The target was cysteine dioxygenase from Mycobacteriales.

Target sequence: MANENHHWFRKWLRFEPHDVIGEADDPYLLRWFVLPHNRLLKIYLHKFLRSDEDRALHDHPWWFFSWILKGEYLEHVPVDDPAAPSGVTGLRWRSRWSIAYRSADWTHRIQLLPDVAGREKPVWTLIITGPKLREWGFWCPKGWVHWRYFTHHNGCGEYA

The starting design was a 63-residue minibinder.

Starting sequence: MSKEEFEKELKEFKKKYPEFDIYESEGTNTLFFVRKDKTAALDVPDDILNEIIFFLKYAKIKR

This is the structural model for those sequences.
């Protein structure tokens, strides 16, 4: 495992993220490790810079608490109303100070709201997670695909 | 806006955009806007999206 805690304290002093997720020239998510990264309890400060652009919802490798510190976003989520058709996705809204607990197998897709210039407005969240207990991925029309497959194919690939 | 006015406006939305169904989660006071012809990717024109955001915010605050 790479040393994920390399320069942990200095990055905080400079307010540099400990991890940058997405394209190097157009990152999706900036991540700070509030605690030094470890296997048991992870606390992340996240800055979302882009929506989840794909049509597939994703699950997670761990349970998590999510707390919006600044901003708002829309979430594409499974609808849990028994009157709704099976497998449908609905739209809900989360705003500043919203707190949610989610199990690892819960799925969603985050959509940021545009500013007046049409650019996506960033959202800051605090995330608390437990240990990694499963592999995670995307629920494509033809089935679940691992996040590595999804990333490699820039989407659902053969499972579209 | 009263609860009655909100429900009236929601009925008008359903008439204006029959491609949407609306469901409610009792546990979270959350509305779900579901597009009948879509199952995963819910891409909505901006003007319709702004109306949906209004209902989502009102339901969360007033209920």
């Amino acid at each position: 495992m790479a040393n994920e805690n390399h320069h942990w304290f200095r990055k905080w002093l400079r307010f540099e993220p400990h991890d940058v997720i997405g394209e190097a020239d157009d990152p999706y998510l900036l991540r700070w490790f509030v605690l030094p990264h470890n296997r048991l309890l992870k606390i992340y400060l996240h800055k979302f810079l882009r929506s989840d652009e794909d049509r597939a919802l994703h699950d997670h490798p761990w349970w998590f608490f999510s707390w919006i510190l600044k901003g708002e976003y829309l979430e594409h989520v499974p609808v849990d109303d028994p009157a709704a058709p099976s497998g449908v996705t609905g739209l809900r809204w989360r705003s500043r100070w919203s707190i949610a607990y989610r199990s690892a197998d819960w799925t969603h897709r985050i959509q940021l709201l545009p500013d007046v210039a049409g650019r996506e407005k960033p959202v800051w969240t605090l995330i608390i997670t437990g240990p990694k207990l499963r592999e995670w991925g995307f629920w494509c029309p033809k089935g679940w695909v691992h996040w590595r497959y999804f990333t490699h194919h820039n989407g659902c690939g053969e499972y579209a | 806006m009263s609860k009655e006015e909100f429900e009236k406006e929601l009925k008008e939305f359903k008439k204006k955009y029959p491609e949407f169904d609306i469901y409610e989660s009792e546990g979270t006071n959350t509305l779900f806007f579901v597009r009948k012809d879509k199952t995963a990717a819910l891409d909505v024109p901006d003007d319709i999206l702004n109306e949906i955001i209004f209902f989502l915010k009102y339901a969360k605050i007033k209920r």

The site on the target combined strand residues, including Leu74, Leu91 and Trp93, with loops such as the one from Val79 to Val88. The binder faced it with two strands, a loop and its second helix. All structures were computational predictions, and outcomes were judged from their interfaces rather than measured. Each variant carried replacements in the binder and was compared with the incumbent, the best design so far.

## Variant 1

Replacing tyrosine 23 to leucine and glutamate 24 to alanine weakened predicted binding. In the first strand, Tyr23 had rested against target Asp81, Ala83 and Ala84, while Glu24 only grazed Asp81. No reliable pose emerged, so losing the ring's broad surface was only a possible cause.

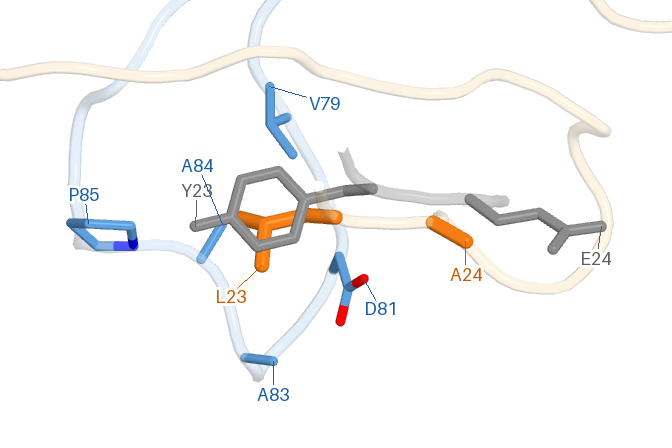
Leu23 and Ala24 overlaid on the earlier pose near target Asp81 and Ala84, with old side chains gray, new ones orange and target residues blue. Throughout, dashed lines are the polar contacts of just the one model drawn; the discussion ignores those that don't recur across predictions.

## Variant 2

With serine 25 to glycine, leucine 31 to phenylalanine and lysine 57 to glycine, predicted binding was weaker. Strand residues Ser25 and Leu31 had made little contact, but helical Lys57 had formed a salt bridge with target Glu72 and lain against Trp93. Glycine offers neither interaction and can loosen helices and strands, perhaps explaining the uncertain pose.

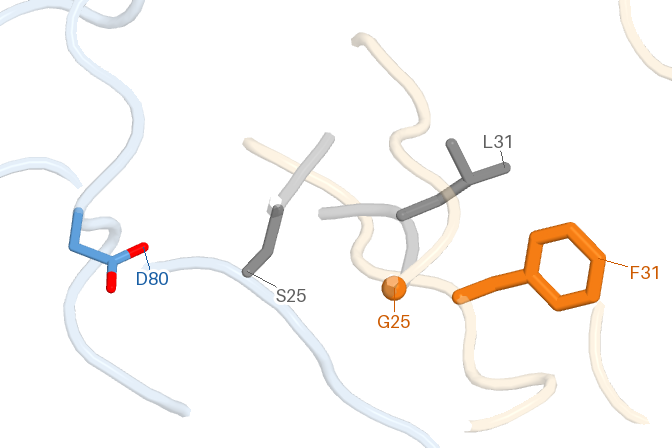
The replacements to Phe31 and Gly25, with target Asp80.

## Variant 3

Tyrosine 23 to serine, glutamate 24 to phenylalanine and lysine 60 to leucine left predicted binding about the same. Positions 23 and 24 lost touch with the target, while Leu60 still met target Trp93. The binder shifted, and its backbone pairing with target Leu91 passed from Phe33 to Leu31, which may have offset the losses. The starting design remained the incumbent.

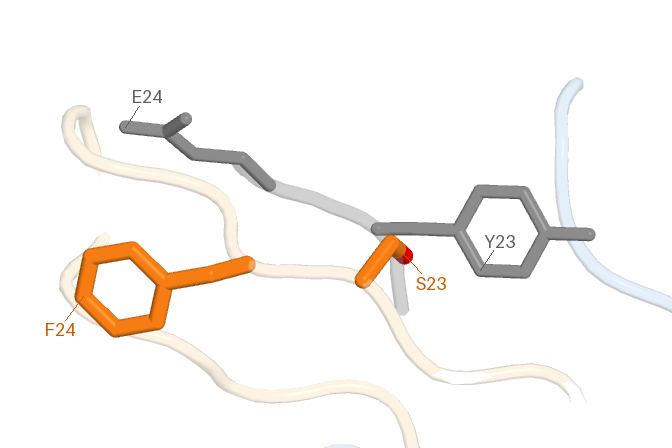
The replacements to Ser23 and Phe24, with the old binder overlaid on the new pose and no target residue close enough to draw.

## Variant 4

Arginine 35 to tyrosine, alone, gave weaker predicted binding. The variant could not be placed with confidence, although Arg35, in the second strand, had made no consistent target contact. The contacts did not explain this result.

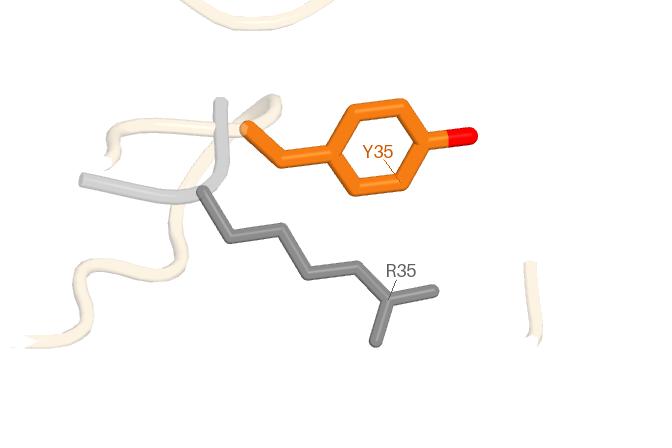
Tyr35 overlaid on the earlier pose, with no target residue close enough to draw.

## Variant 5

Combining tyrosine 23 to threonine, threonine 30 to glutamate and aspartate 43 to histidine weakened predicted binding. Besides Tyr23's loop contacts, the replacements put at risk Thr30's packing against target Arg92 and Asp43's salt bridge to target Arg109. Histidine cannot supply that negative charge, but the unresolved pose left the cause open.

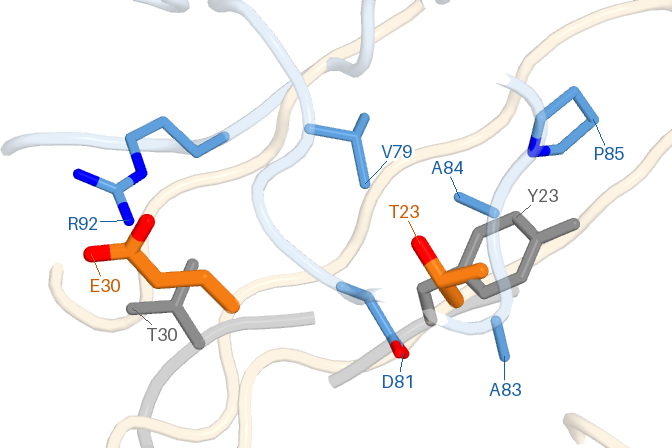
Thr23 and Glu30 overlaid on the earlier pose, with target Asp81, Ala84 and Arg92.

## Variant 6

Phenylalanine 32 to tyrosine, valine 34 to leucine and isoleucine 53 to valine made predicted binding stronger. In the second strand, Tyr32 kept target Val77 and exchanged Val79 and Arg92 for Gly90. The longer Leu34 reached target Val79 and Pro85 as well as Val88. In the helix, Val53 met target Trp93 and Leu113, whereas isoleucine had met Leu74.

Binder Tyr23 and Ser25 also gained hydrogen bonds to target Asp81. Fuller coverage of nonpolar surface plausibly helped, though no replacement could be credited alone. All three entered the new incumbent.

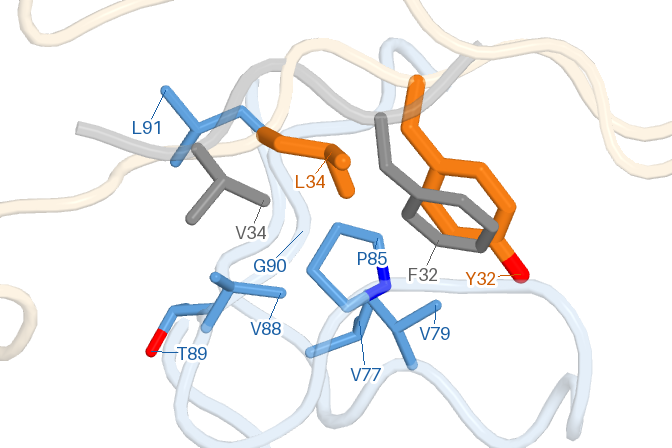
The replacements to Tyr32 and Leu34, with target Val77, Val79, Pro85 and Val88.

## Variant 7

After arginine 35 to tyrosine and leucine 42 to tyrosine, predicted binding was much weaker. In the incumbent, Arg35 and loop residue Leu42 had made backbone hydrogen bonds with target Thr89 and Asp54, respectively. Bulky rings may have disturbed that close approach, but there was no dependable pose to check.

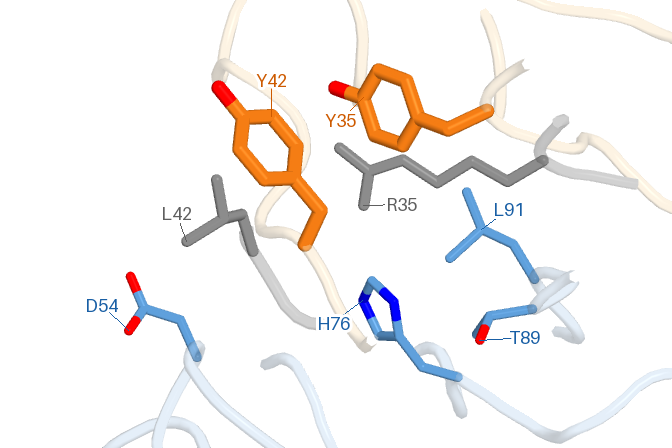
The replacements to Tyr35 and Tyr42, with target Asp54, His76, Thr89 and Leu91.

## Variant 8

Tyrosine 23 to histidine, alanine 41 to tryptophan and aspartate 46 to methionine greatly weakened predicted binding. Tyr23 had hydrogen-bonded to target Asp81 and Ala84, and Asp46 had touched target Pro114. Loop residue Ala41 had nestled against target Arg55 and Ala56, its backbone bonded to Arg109. Tryptophan may have been too large there, although the model settled on no clear placement.

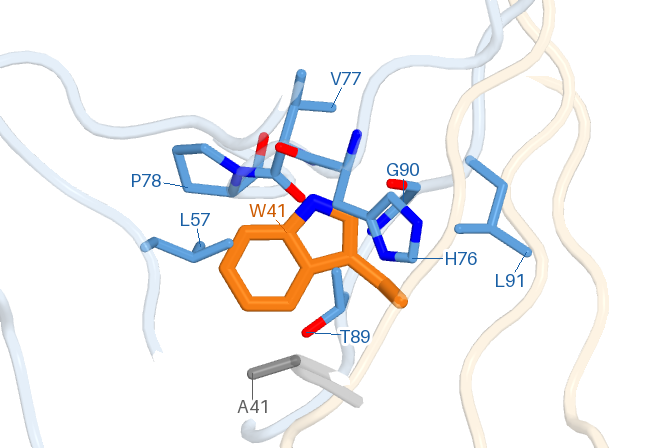
Trp41 overlaid on the earlier pose, with target Leu57, His76 and Leu91.

## Variant 9

Leucine 34 to lysine with leucine 42 to lysine also yielded weaker predicted binding. Lys34 kept target Val88 and bonded to the Ser86 backbone, but gave up Val79 and Pro85. Lys42 touched target Asp54 without the former backbone bond, and binder Arg35 lost its pairing with target Thr89. A charged side chain probably suited the nonpolar patch at position 34 poorly.

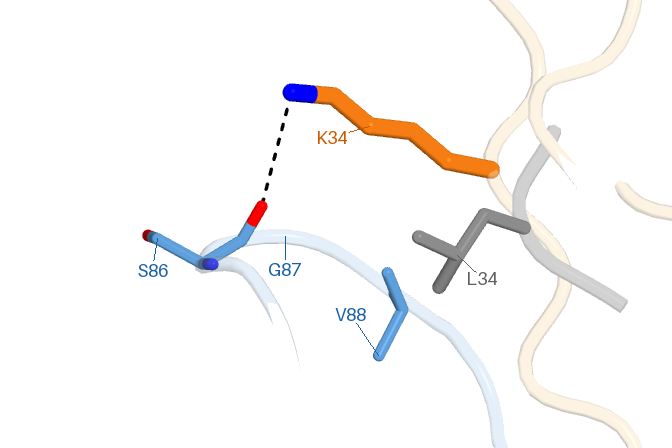
The replacement to Lys34 near target Ser86 and Val88, with the old binder overlaid on the new pose.

## Variant 10

The combination of phenylalanine 20 to valine, tyrosine 23 to isoleucine and asparagine 50 to aspartate was predicted to bind more weakly. The shorter Val20 no longer reached target Leu91. Ile23 still touched target Ala84 but had no hydroxyl for hydrogen bonding, and Asp50 made no lasting contact. Backbone bonds to target Leu91 and Thr89 also disappeared, suggesting looser strand pairing.

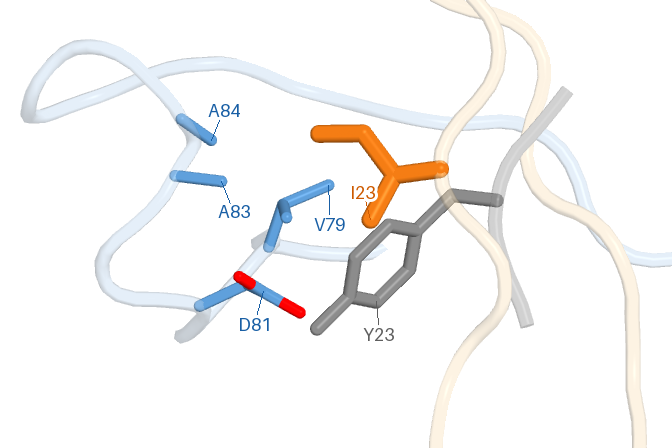
The replacement to Ile23, with target Val79, Asp81, Ala83 and Ala84.

## Variant 11

Tyrosine 32 to leucine and lysine 57 to leucine left predicted binding far weaker. They removed the ring lying on target Val77 and Gly90 and the charge paired with target Glu72. Either loss could have mattered, and no trustworthy pose was found.

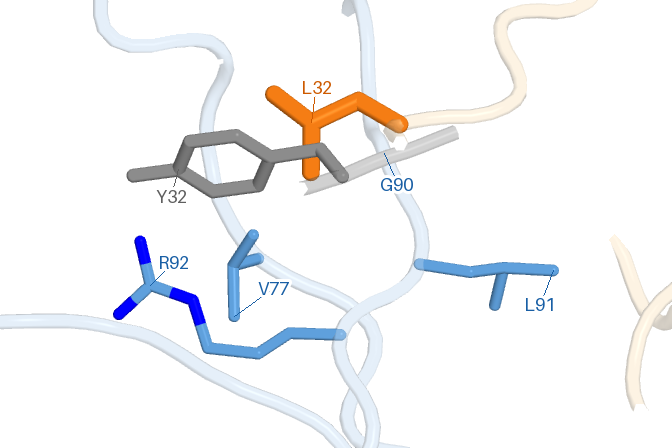
The replacement to Leu32, with target Val77, Gly90, Leu91 and Arg92.

## Variant 12

Glycine 27 to lysine strengthened predicted binding. Gly27, in the loop between the strands, had made no stable contact. Lys27 lay against target Asp80 and Asp81 and formed a salt bridge with Asp80. A long, positive side chain complements such an acidic loop, which likely explained the gain. Lys27 was carried into the new incumbent.

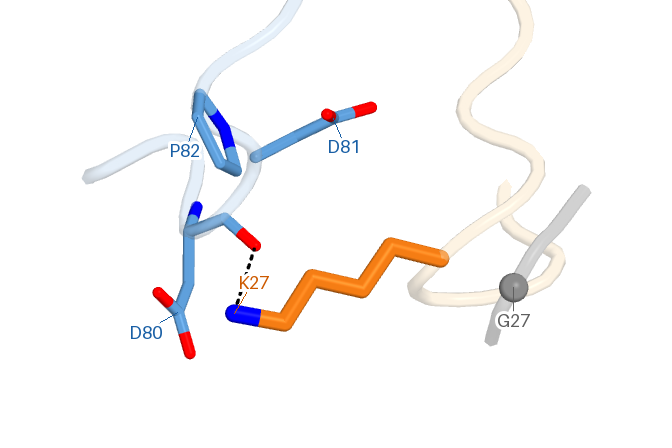
The replacement to Lys27, with target Asp80, Asp81 and Pro82.

## Variant 13

With tyrosine 23 to arginine, phenylalanine 33 to leucine and leucine 42 to alanine, predicted binding weakened. Arg23 held none of tyrosine's contacts, despite carrying a charge opposite to target Asp81. Leu33 only brushed target Leu91, losing phenylalanine's packing and backbone bond. Ala42 traded target Arg55 for a backbone bond to Arg109. The binder shifted, perhaps because two aromatic supports had gone together.

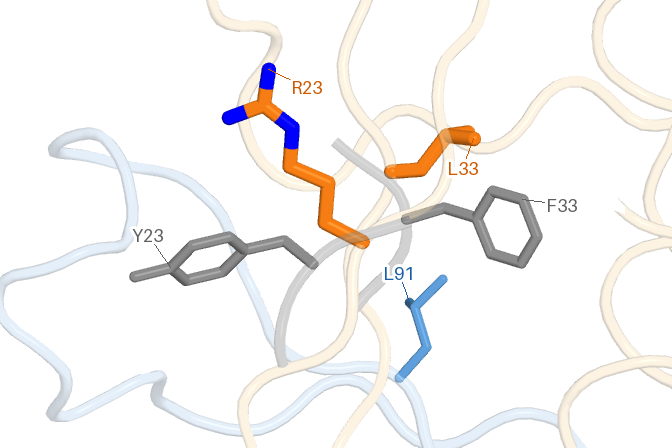
The replacements to Arg23 and Leu33, with target Leu91 and the old binder overlaid on the new pose.

## Variant 14

Leucine 49 to alanine and leucine 56 to serine produced stronger predicted binding. Both shortened helical side chains. Ala49 only skimmed target Leu74, Gln111 and Leu113, where leucine had packed, and Ser56 kept target Trp93 but lost Arg92.

Meanwhile, binder Ile52 gained target Leu74, and Lys60 gained a hydrogen bond to target Ser95. Less bulk may have let the helix settle better, outweighing a new approach of like charges between binder Asp43 and target Glu120. The pair was kept in the incumbent, its separate contributions unknown.

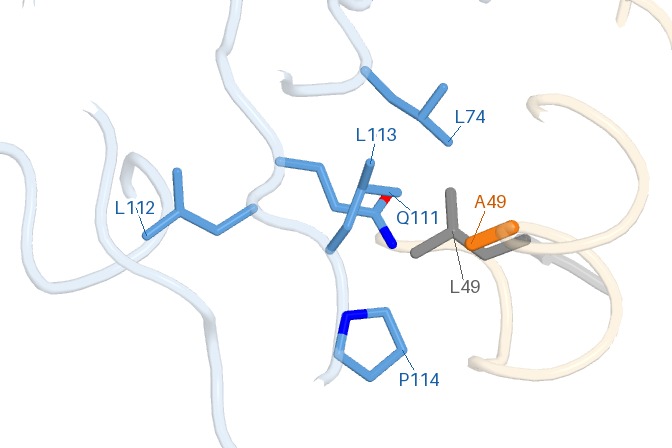
The replacement to Ala49, with target Leu74, Gln111 and Leu113.

## Variant 15

Aspartate 46 to asparagine, asparagine 50 to leucine and phenylalanine 54 to arginine scarcely changed predicted binding. Along the helix, Asn46 kept target Pro114, Leu50 touched it more fully than asparagine had, and position 54 remained out of contact. The incumbent stood.

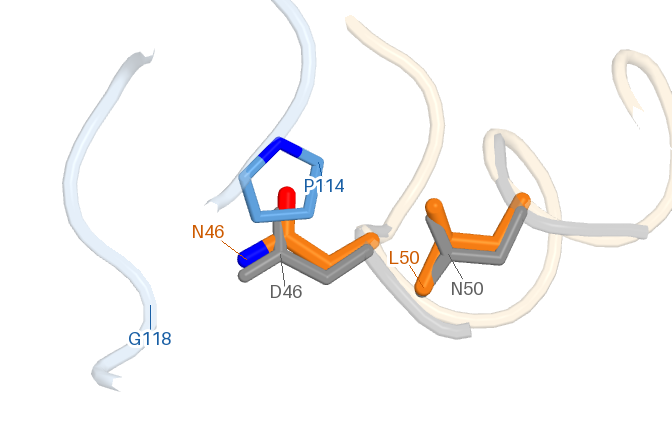
The replacements to Asn46 and Leu50, with target Pro114 and Gly118.

## Variant 16

Aspartate 46 to asparagine by itself left predicted binding essentially level. Both side chains rested on target Pro114, suggesting that this contact did not need a charge. The replacement was not kept.

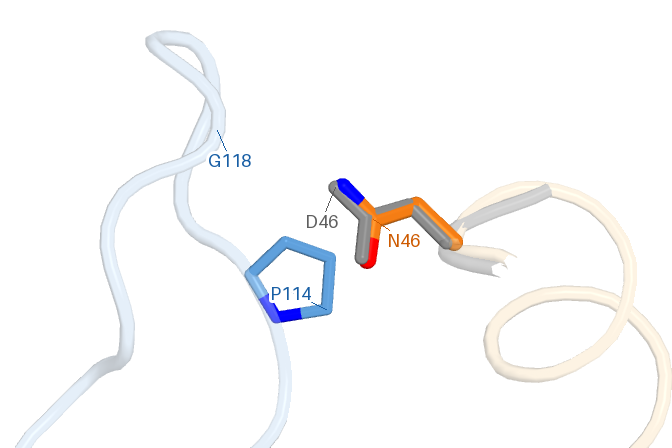
The replacement to Asn46, with target Pro114 and Gly118.

## Variant 17

Serine 56 to isoleucine made predicted binding far weaker. Position 56 moved from target Trp93 to Leu91 as the binder shifted. Binder Asp46 gained a salt bridge to target Arg109, but Tyr23 and Ser25 lost contacts with the target's Val79 to Ala84 stretch. Leucine had been accommodated here earlier, so isoleucine's branching near the backbone may have mattered more than size alone.

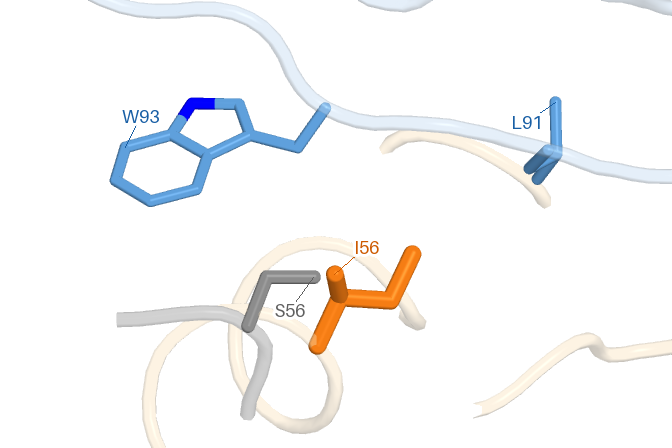
The replacement to Ile56, with target Leu91 and Trp93.

## Variant 18

Glutamate 19 to aspartate, serine 25 to asparagine and valine 44 to phenylalanine sharply weakened predicted binding. Position 19 stayed out of contact. Asn25 exchanged target Asp81 for the Asp80 backbone, and binder Lys27 lost its salt bridge. In the loop, Phe44 reached target His76 and Leu91 but lacked valine's backbone bond to Gln111. The added packing apparently could not make up for the lost polar links.

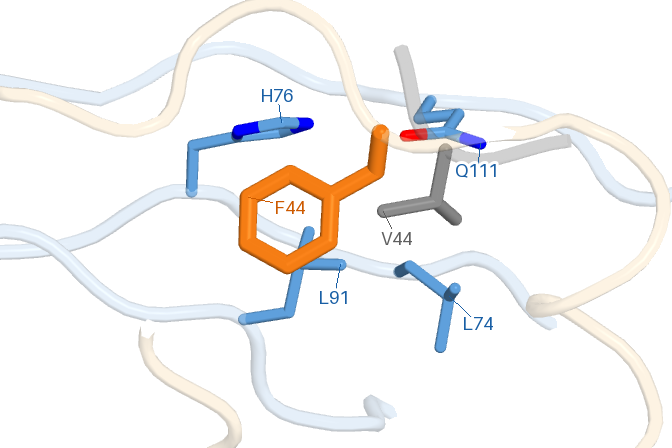
The replacement to Phe44, with target Leu74, His76, Leu91 and Gln111.

## Variant 19

Asparagine 50 to leucine alone made no appreciable difference to predicted binding. Leucine turned a glancing contact with target Pro114 into packing, but this patch seemed to offer little reward. The incumbent was retained.

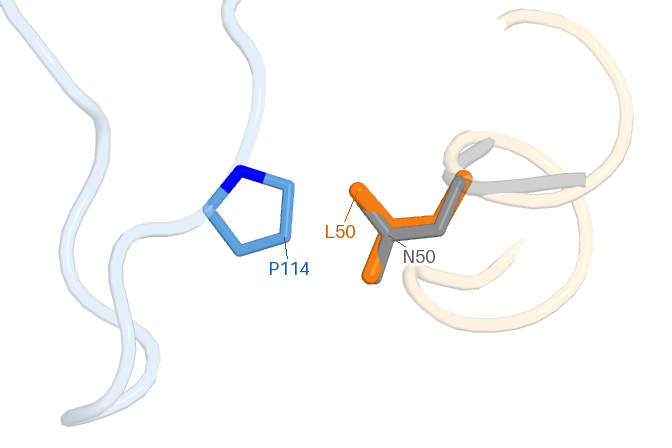
The replacement to Leu50, with target Pro114.

## What the predictions favored

The best design was variant 14, with a confidently modelled interface and far stronger predicted binding than the start. It carried Lys27, Tyr32, Leu34, Ala49, Val53 and Ser56.

Final sequence: MSKEEFEKELKEFKKKYPEFDIYESEKTNTLYFLRKDKTAALDVPDDIANEIVFFSKYAKIKR

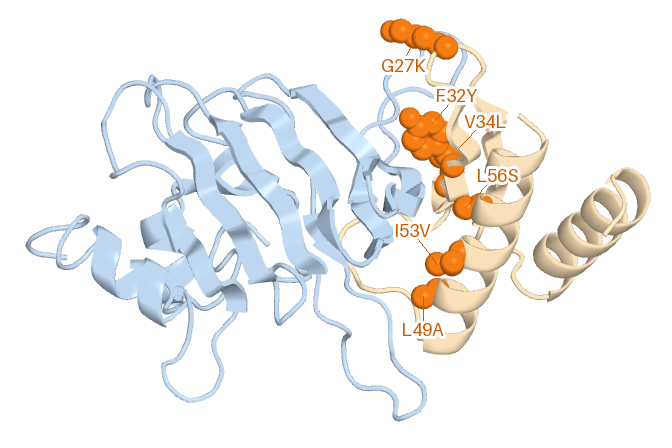
The final complex, with the target pale blue, the binder pale orange and side chains that differed from the start as orange spheres.

At the target's acidic loop, the predictions favored a positive binder residue at 27 to meet Asp80, the only gain traced to one replacement. Tyr23 and Ser25 supplied hydroxyl groups for target Asp81. In the second strand, an aromatic ring at 32 and a nonpolar side chain at 34 covered target Val77, Val79, Pro85 and Val88, while Phe33 paired its backbone with target Leu91.

In the following loop, binder Asp43 offered a negative charge to target Arg109, and the backbones of Ala41 and Val44 bonded to target Arg109 and Gln111. The helix fared best with small residues at 49 and 56, aliphatic ones at 52 and 53 against target Leu74, Leu91, Trp93 and Leu113, and lysines at 57 and 60 for target Glu72 and Ser95. Positions 46, 50 and 54 tolerated the changes tried in variant 15.

The clearest replacements to avoid were tyrosine at 35 and isoleucine at 56, each of which weakened predicted binding alone. With less certainty, because they came in combinations, the predictions also disfavored large rings at 41, 42 and 44, lysine at 34, and removal of Lys57 or, in most variants, Tyr23.